Mutations in an antibody Fv against a bacterial HMA domain-containing protein

The target was a bacterial HMA domain-containing protein: MKKAVFKILDMHCTACAMNIDFELEDIEGVKQVKTNYAKAQTEVEYNPNLINEEKIIDAIKKAGYTSTPLKSN

The starting Fv, numbered sequentially along each chain, was: VH: QVQLVQSGAEVKKPGASVKVSCKASGYSFDDFYMHWVRQAPGQGLEWMGRINTYNGDTKYAPRLQDRVTMTRDTSTSTVYMELSSLRSEDTAVYYCARRSQTLKKYYWGQGTTVTVSS VL: DVVMTQSPLSLPVTLGQPASISCKSSQSLLHSDGKSGLHWFQQRPGQSPRRLIYKVSNRDSGVPDRFSGSGSGTDFTLKISRVEAEDVGVYYCMQRGTYPLTFGQGTRLEIK

Backbone model:
Amino acid sequence: MKKAVFKILDMHCTACAMNIDFELEDIEGVKQVKTNYAKAQTEVEYNPNLINEEKIIDAIKKAGYTSTPLKSN
Amino acid sequence: QVQLVQSGAEVKKPGASVKVSCKASGYSFDDFYMHWVRQAPGQGLEWMGRINTYNGDTKYAPRLQDRVTMTRDTSTSTVYMELSSLRSEDTAVYYCARRSQTLKKYYWGQGTTVTVSS
Amino acid sequence: DVVMTQSPLSLPVTLGQPASISCKSSQSLLHSDGKSGLHWFQQRPGQSPRRLIYKVSNRDSGVPDRFSGSGSGTDFTLKISRVEAEDVGVYYCMQRGTYPLTFGQGTRLEIK
Repeated sequence: MKKAVFKILDMHCTACAMNIDFELEDIEGVKQVKTNYAKAQTEVEYNPNLINEEKIIDAIKKAGYTSTPLKSN
Repeated sequence: QVQLVQSGAEVKKPGASVKVSCKASGYSFDDFYMHWVRQAPGQGLEWMGRINTYNGDTKYAPRLQDRVTMTRDTSTSTVYMELSSLRSEDTAVYYCARRSQTLKKYYWGQGTTVTVSS
Repeated sequence: DVVMTQSPLSLPVTLGQPASISCKSSQSLLHSDGKSGLHWFQQRPGQSPRRLIYKVSNRDSGVPDRFSGSGSGTDFTLKISRVEAEDVGVYYCMQRGTYPLTFGQGTRLEIK
């Protein structure tokens, strides 16, 4: 399992955080999602054999938000 | 095939606790969340909470959070829902349900009838 | 909690005719992509529920195309273009836009 943090570049409402969480929870290989509205950051724990950071960024984009990686383990 | 098999019916007295199990089989690589939903006789569906079966993280409905506990045993692919301080209004069918994003489908257990009577 | 209100609560329909079920949320479910976390479930008599529609308009696997969903914001609709005998049961909307997840009170569809 791998953990990564993404900066959400266009976070604009508190409901956005839950929308991101729900969208990422729908993805095969995602184990945990926690979006912090105040930091505009989304932390994802995932199976790297099933998904990668590029696909997570794409999923956040499909949820309507632009993101960039900050840190991964 | 994906299958969610729940423990059998229970009859309990007010003030007791009940622990319902839900065993997943034929399913190994999809969504790690398990939801619990209950349905009182002749009534609609009520979401009770969900557990992340990978790490044990939970979210509970606020109305139940002081009485419900969800746990999992990864070695047996089983989740548990325990409801304490039972009341007659807790009489219901209790369902576990798990989403598959890959298969675009929700899987539901067969339901467990819990009857709370004096 | 977000309250989901369905209408009608009882829906007798002639076989082969269309049916329409309304679901209204107490607050907007709108995402940035214009879609909402609004899902539809069917419960046939004596059975566990099953999901029909996710995110307003997407049919789950194996759901016939006579079922369709629409709406946005607070107002949502499930339509059955031609009701069949197997469609008898109770239909629930559910929101997955915020915790706790909440269902509508249900619409009982019956053949008259």

Every structure and effect reported here came from a prediction model's assessment of the interface, not from measurement.

Trial 1 made light-chain H31T and L101Q, and the design ranked about level with the start, which remained the current lead. In CDR-L1, His31 had hydrogen-bonded to and packed against target Asn19, whereas threonine only grazed target Ala63. Position 101 in CDR-L3 brushed target Phe22 with either side chain. The pose shifted, losing two polar links to target Glu25 while CDR-H1 gained hydrogen bonds to target Gly29 and Lys31, so losses and gains may have balanced.

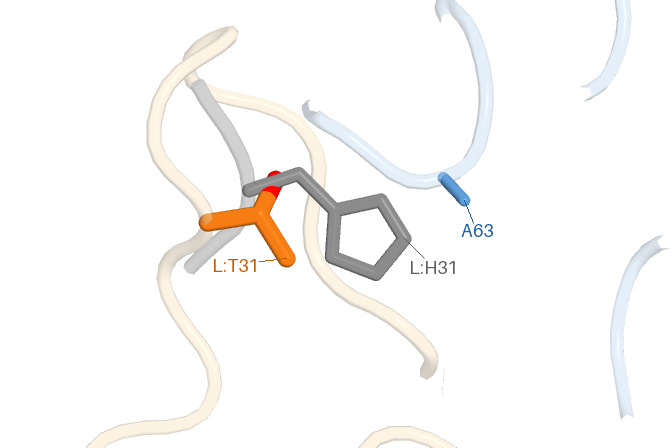
Light-chain H31T near target Ala63, with the old binder laid onto the new pose, the old side chain gray, the new one orange and target residues blue. These views use one predicted model apiece and draw its polar contacts as dashes; the text goes by what most predictions agree on, which may be fewer bonds.

Trial 2 paired heavy-chain F32D with light-chain R96A and was predicted to bind more weakly. Phe32 in CDR-H1 had rested against target Lys31. Arg96 in CDR-L3 had held target Phe22 through packing and a backbone hydrogen bond, and formed salt bridges with target Glu25 and Asp26. The variant could not be placed reliably. Removing a positive charge from this acidic patch was a plausible cost, though either mutation could have been responsible.

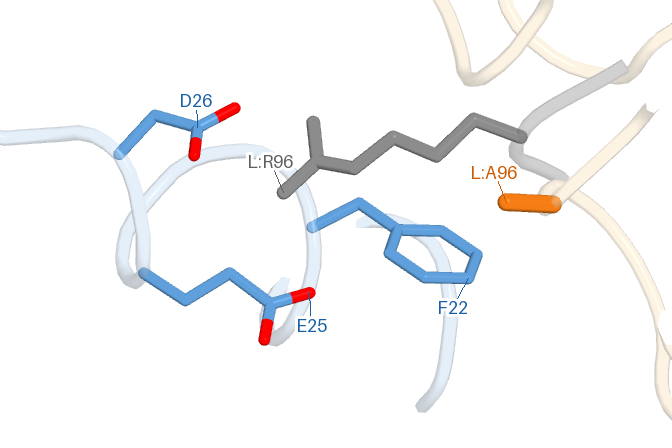
Light-chain R96A with target Phe22, Glu25 and Asp26.

With light-chain S32G and R96K in trial 3, the modelled interface improved, and the variant became the current lead. Glycine gave up the contacts of Ser32 with target Gly64 and Tyr65. Lys96 kept the packing on target Phe22 and the salt bridge to Glu25, but lost the backbone hydrogen bond and the Asp26 bridge. These losses did not explain the gain; a more flexible CDR-L1 or a slimmer cation may have fitted more easily.

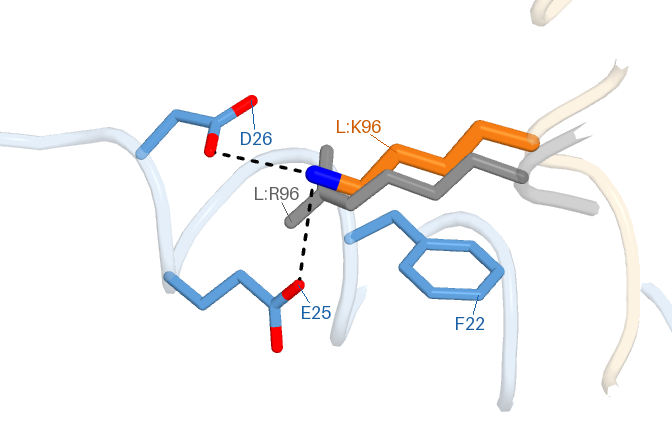
Light-chain R96K beside target Phe22, Glu25 and Asp26.

Trial 4 combined heavy-chain D31Q with light-chain G32Y and D33Y, and ranked worse than the current lead. Gln31 traded a faint contact with target Lys31 for faint ones along Glu25 to Glu28. The two tyrosines packed against target His12 and Gly64 respectively, where the old residues had made little contact. Extra packing was therefore no guarantee of a better design.

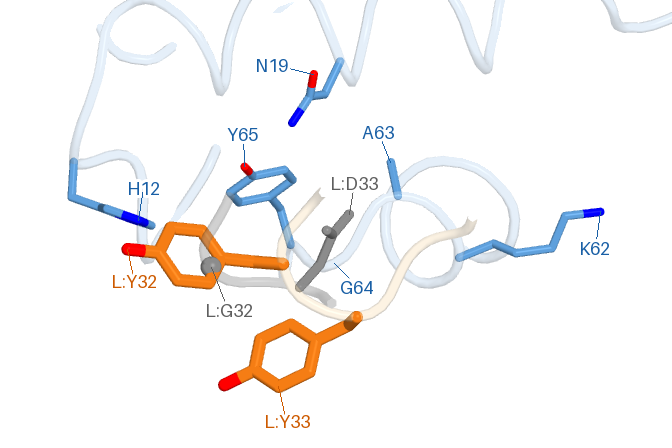
Light-chain D33Y and G32Y near target His12, Asn19 and Lys62 to Tyr65.

Weaker binding was predicted for heavy-chain T102V with light-chain G32N and D33K in trial 5. Valine, which lacks threonine's hydroxyl, lost the CDR-H3 hydrogen bond to target Glu28. Asn32 reached target His12, while Lys33 only skimmed target Gly64. Elsewhere, light-chain Tyr99 gained packing on target Met18, but heavy-chain Asn52 lost its bond to target Gln32. The missing hydrogen bonds may have outweighed the new packing.

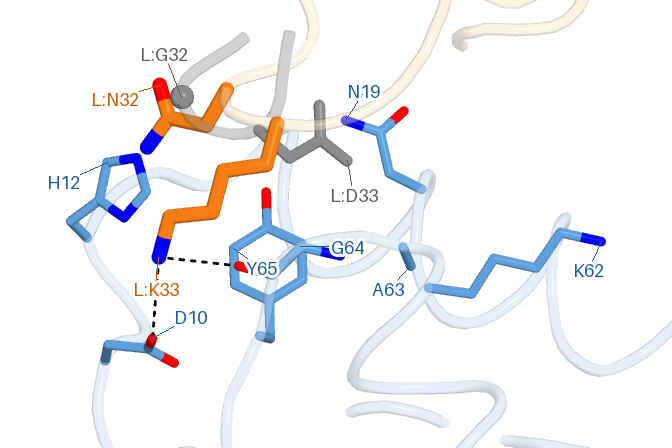
Light-chain G32N and D33K near target Asp10, His12, Asn19 and Lys62 to Tyr65.

Trial 6 introduced heavy-chain D30A and Y54G with light-chain T98L, and the modelled interface deteriorated sharply. No dependable pose emerged. Tyr54 in CDR-H2 had lain against the target's strand residues Lys31 and Glu45 and hydrogen-bonded to the latter, work that glycine has no side chain to do. That loss was a likely cause, although Thr98 had also packed against target Met18 and Asp30 had lightly touched target Lys31.

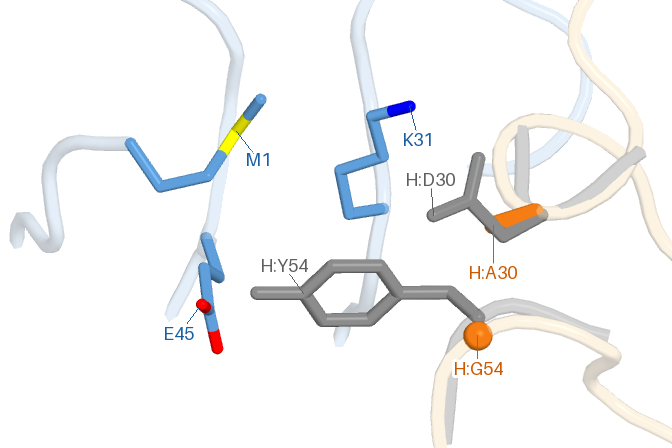
Heavy-chain Y54G and D30A, laid onto the earlier design's pose, with target Met1, Lys31 and Glu45.

Heavy-chain N52Q and light-chain K35G ranked worse in trial 7. Asn52 in CDR-H2 had hydrogen-bonded to target Gln32 and the Lys31 backbone. The longer glutamine bonded to the backbone of target Val30 and Lys31 but let go of Gln32. Position 35 had no stable target contact in either form. New contacts appeared elsewhere with target Glu25 and Leu50, while heavy-chain Gln101 stopped packing against target Glu28, leaving no clear cause.

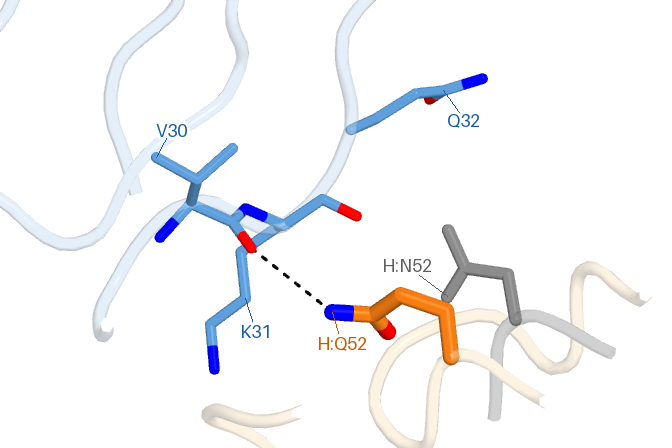
Heavy-chain N52Q with target Val30, Lys31 and Gln32.

Trial 8, heavy-chain Y33F with light-chain D33N, was predicted to bind worse. Phe33 in CDR-H1 packed against target Glu25 as tyrosine had, and Asn33 turned a marginal contact with target Lys62 into packing and a backbone hydrogen bond. However, light-chain Lys96 lost its salt bridge to target Glu25, and heavy-chain Gln101 lost its bond to the target Ile27 backbone. The cost may have been indirect.

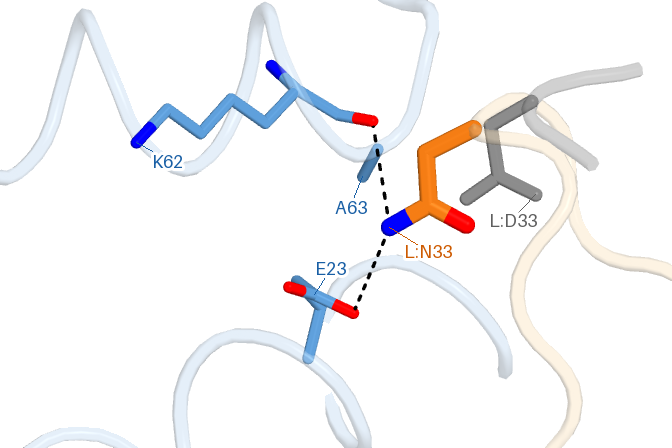
Light-chain D33N near target Glu23, Lys62 and Ala63, with the old binder laid onto the new pose.

In trial 9, heavy-chain N52R and light-chain L101P ranked far worse. The complex could not be modelled with confidence. Arginine may have been too long for the place where Asn52 bonded to target Lys31 and Gln32, consistent with the glutamine result. Alternatively, proline may have distorted CDR-L3, even though Leu101 had only grazed target Phe22.

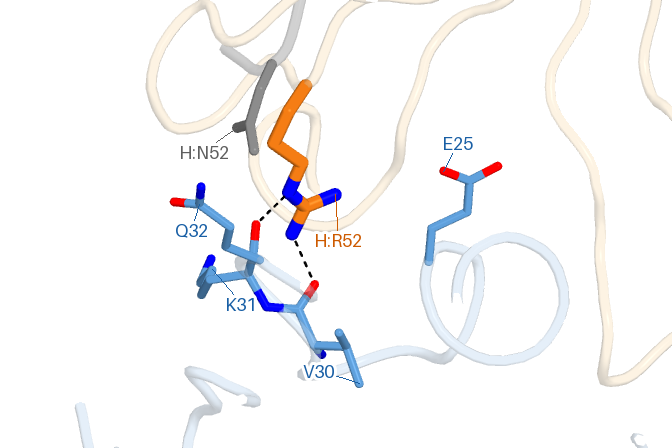
Heavy-chain N52R with target Glu25, Val30, Lys31 and Gln32.

Trial 10 made heavy-chain Y54I and N55D, and predicted binding became much weaker. The variant had no reliable pose. Isoleucine offered neither the flat ring nor the hydroxyl that Tyr54 had presented to target Lys31 and Glu45. Asp55 added a negative charge where asparagine had lightly touched target Gln32. Together with trial 6, this pointed to Tyr54 without isolating it.

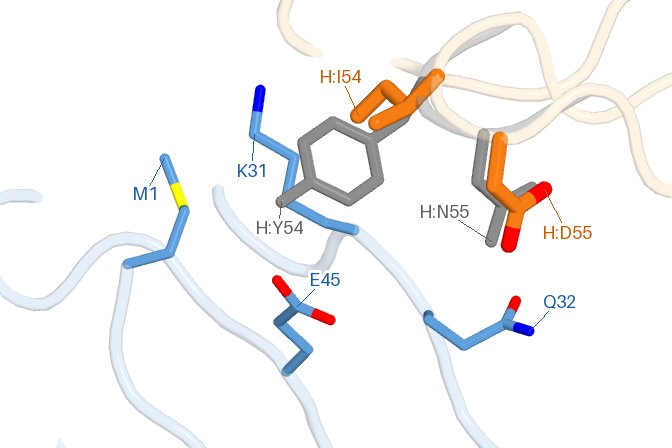
Heavy-chain Y54I and N55D, laid onto the earlier design's pose, with target Met1, Lys31, Gln32 and Glu45.

Trial 11 paired heavy-chain R99A with light-chain H31D, was predicted to bind more tightly, and became the current lead. Ala99 in CDR-H3 lost arginine's salt bridge to target Asp26 but still packed there, and Asp31 lay against target Asn19 as histidine had. Heavy-chain Phe32 gained packing on target Asp26 and Glu28, while heavy-chain Asp57 and Gln101 lost hydrogen bonds. The small alanine may have let the heavy-chain loops settle differently, though its share of the gain was unknown.

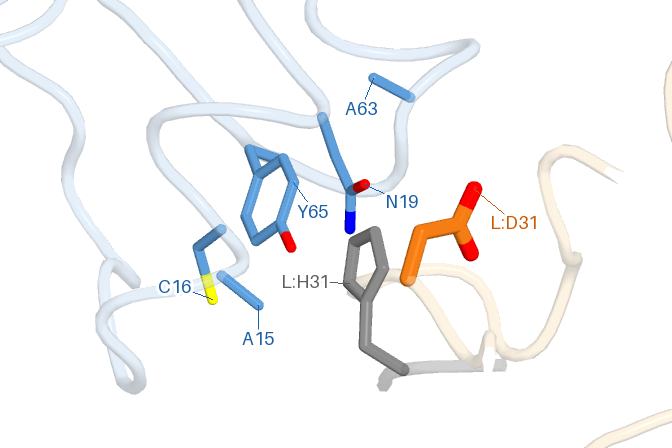
Light-chain H31D with target Ala15, Cys16, Asn19, Ala63 and Tyr65.

After heavy-chain D57E and light-chain K96V in trial 12, the modelled interface deteriorated greatly. No trustworthy pose remained. Asp57 in CDR-H2 had scarcely reached target Gln32, whereas Lys96 had packed against target Phe22 and by now bridged both Glu25 and Asp26. Short, uncharged valine could form neither salt bridge, which made it the likelier cause and echoed the alanine in trial 2.

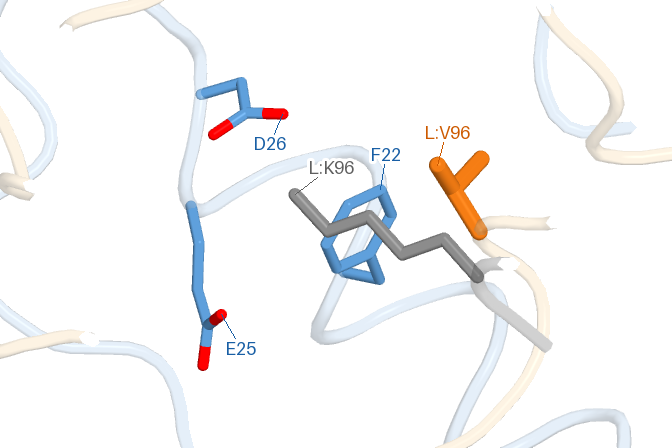
Light-chain K96V with target Phe22, Glu25 and Asp26.

Trial 13 brought together heavy-chain N55S and T102H and light-chain Y99W, and ranked far worse. In the current lead, Asn55 hydrogen-bonded to target Gln32, Thr102 brushed target Glu28, and Tyr99 in CDR-L3 packed against target Phe22. Serine may have been too short, or either new ring too bulky, but the variant's placement was too uncertain to tell.

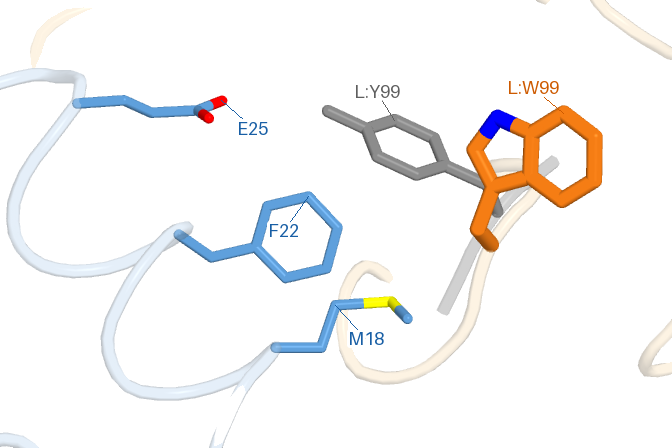
Light-chain Y99W, laid onto the earlier design's pose, with target Met18, Phe22 and Glu25.

Heavy-chain Y33F and light-chain T98V were predicted to bind more weakly in trial 14. Phe33 retained the packing on target Glu25, and Val98 packed against target Met18, which threonine had only grazed. The contacts did not account for the decline. Both designs carrying Y33F ranked worse, suggesting that the tyrosine hydroxyl was useful beside this acidic surface.

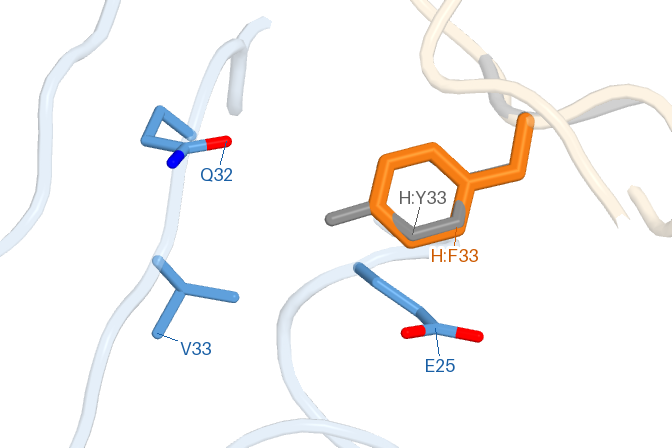
Heavy-chain Y33F with target Glu25, Gln32 and Val33.

Trial 15 restored two starting residues through light-chain G32S and K96R, and was predicted to bind far worse. Gly32 had by now formed a hydrogen bond from its backbone to target Tyr65; serine instead packed against that residue and bonded to the target Gly64 backbone. Arg96 made the same kinds of contact as lysine with target Phe22, Glu25 and Asp26. The result supported the pair adopted in trial 3 without showing which member mattered more.

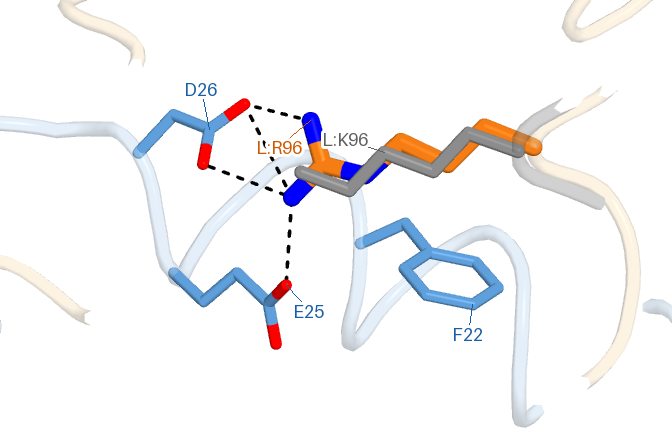
Light-chain K96R beside target Phe22, Glu25 and Asp26.

In trial 16, heavy-chain S100N and L103E with light-chain D33N ranked better, and all three entered the current lead. Asn33 kept aspartate's packing on target Gly64 and added hydrogen bonds to the backbone of target Lys61 and Lys62. An amide can donate to the exposed carbonyls at a helix end, which a carboxylate cannot. In CDR-H3, position 100 remained marginal, and Glu103 came near the like charge of target Glu28, where leucine had made no lasting contact. Heavy-chain Thr102 gained a bond to the Glu28 backbone, while neighbouring Gln101 lost contacts with target Glu23 and Ile27. D33N offered the clearest chemistry, but it had also been part of the worse design in trial 8.

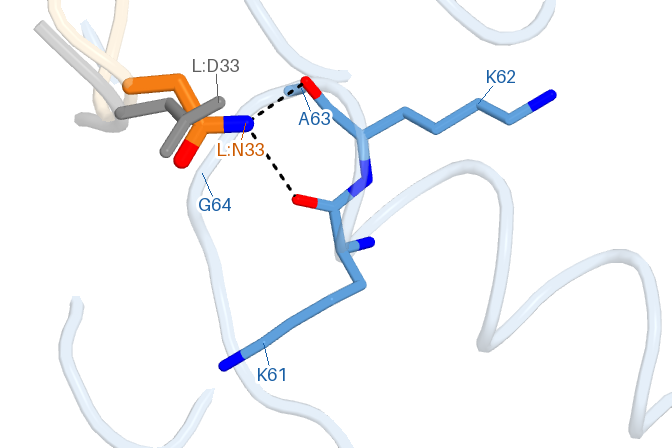
Light-chain D33N with target Lys61, Lys62, Ala63 and Gly64.

Light-chain D31S, G32A and N33D left predicted binding essentially unchanged in trial 17, so the current lead stayed. Ser31 loosened the contact with target Asn19 but removed a negative charge near target Glu23. Ala32 and Asp33 gave up their predecessors' hydrogen bonds and packed along target Ala63 to Tyr65. Reduced repulsion and new packing may have offset the lost bonds.

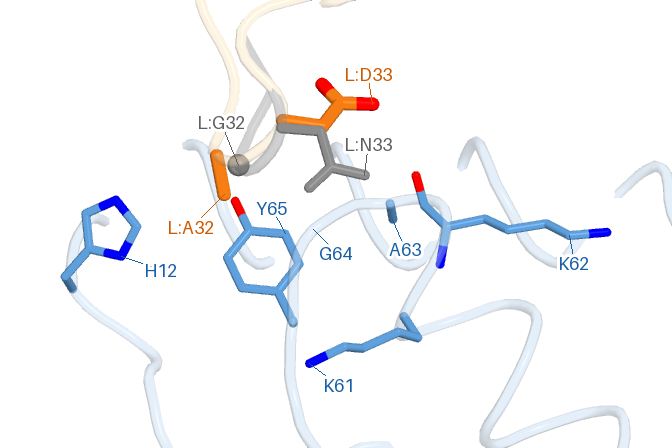
Light-chain G32A and N33D near target His12 and Lys61 to Tyr65.

Trial 18 combined heavy-chain D30T and D31N with light-chain K96R, and the modelled interface deteriorated severely. Both CDR-H1 aspartates had formed salt bridges with target Lys31, and their neutral replacements offered only hydrogen bonds. Arg96 again matched lysine's contacts with target Phe22, Glu25 and Asp26. The lost charge pairing was a plausible cause, but so was the arginine, shared with trial 15.

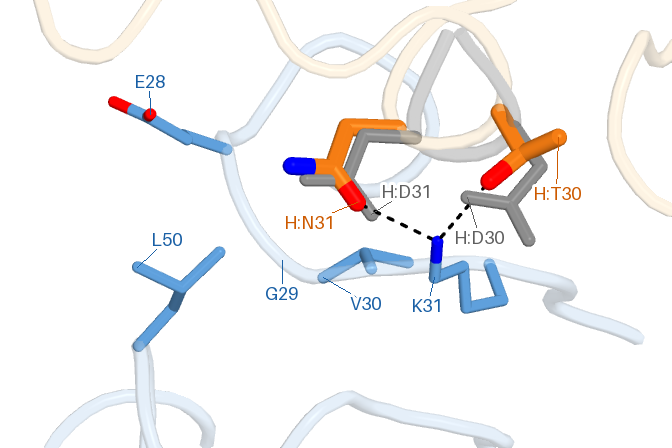
Heavy-chain D31N and D30T near target Glu28 to Lys31 and Leu50.

The best design overall came from trial 16. It ranked far better than the start and had a confidently predicted interface. It carried heavy-chain R99A, S100N and L103E and light-chain H31D, S32G, D33N and R96K.

Its sequence was: VH: QVQLVQSGAEVKKPGASVKVSCKASGYSFDDFYMHWVRQAPGQGLEWMGRINTYNGDTKYAPRLQDRVTMTRDTSTSTVYMELSSLRSEDTAVYYCARANQTEKKYYWGQGTTVTVSS VL: DVVMTQSPLSLPVTLGQPASISCKSSQSLLDGNGKSGLHWFQQRPGQSPRRLIYKVSNRDSGVPDRFSGSGSGTDFTLKISRVEAEDVGVYYCMQKGTYPLTFGQGTRLEIK

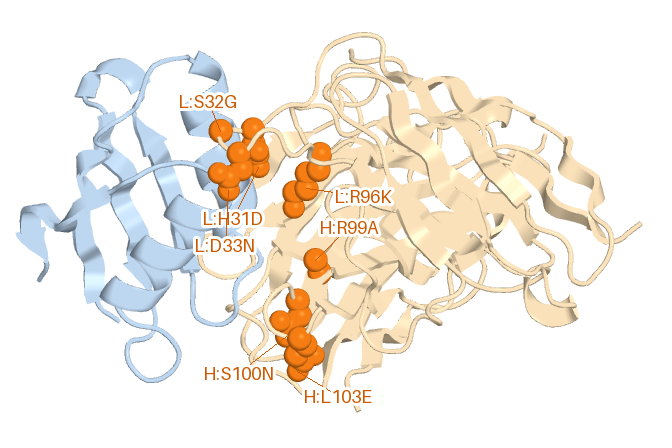
The whole final complex, with the target pale blue, the binder pale orange and side chains that differ from the start as orange spheres.

The predictions favored a binder centred on target Phe22, Glu25 and Asp26, although no mutation was tested alone. Light-chain position 96 appeared to need a positive side chain, preferably lysine, with light-chain Tyr99 and Leu101 supplying further packing around target Phe22. Heavy-chain Phe32, Tyr33 and a small Ala99 covered the acidic stretch from target Glu25 to Glu28, and heavy-chain Gln101 and Thr102 hydrogen-bonded to its backbone.

Around target Lys31, Gln32 and Glu45, the favored heavy-chain residues were acids at 30 and 31, short amides at 52 and 55, and tyrosine at 54. Against target Lys61 to Tyr65, light-chain glycine at 32 and asparagine at 33 did well, though alanine and aspartate did about as well alongside light-chain Ser31.

The predictions argued against uncharged residues or a return to arginine at light-chain 96, replacing heavy-chain Tyr33 or Tyr54, lengthening heavy-chain Asn52, and putting large side chains at light-chain 32 and 33. Despite the acidic patch, they did not simply favor more positive charge or more contacts: the best design had given up an arginine salt bridge and gained two new acidic residues.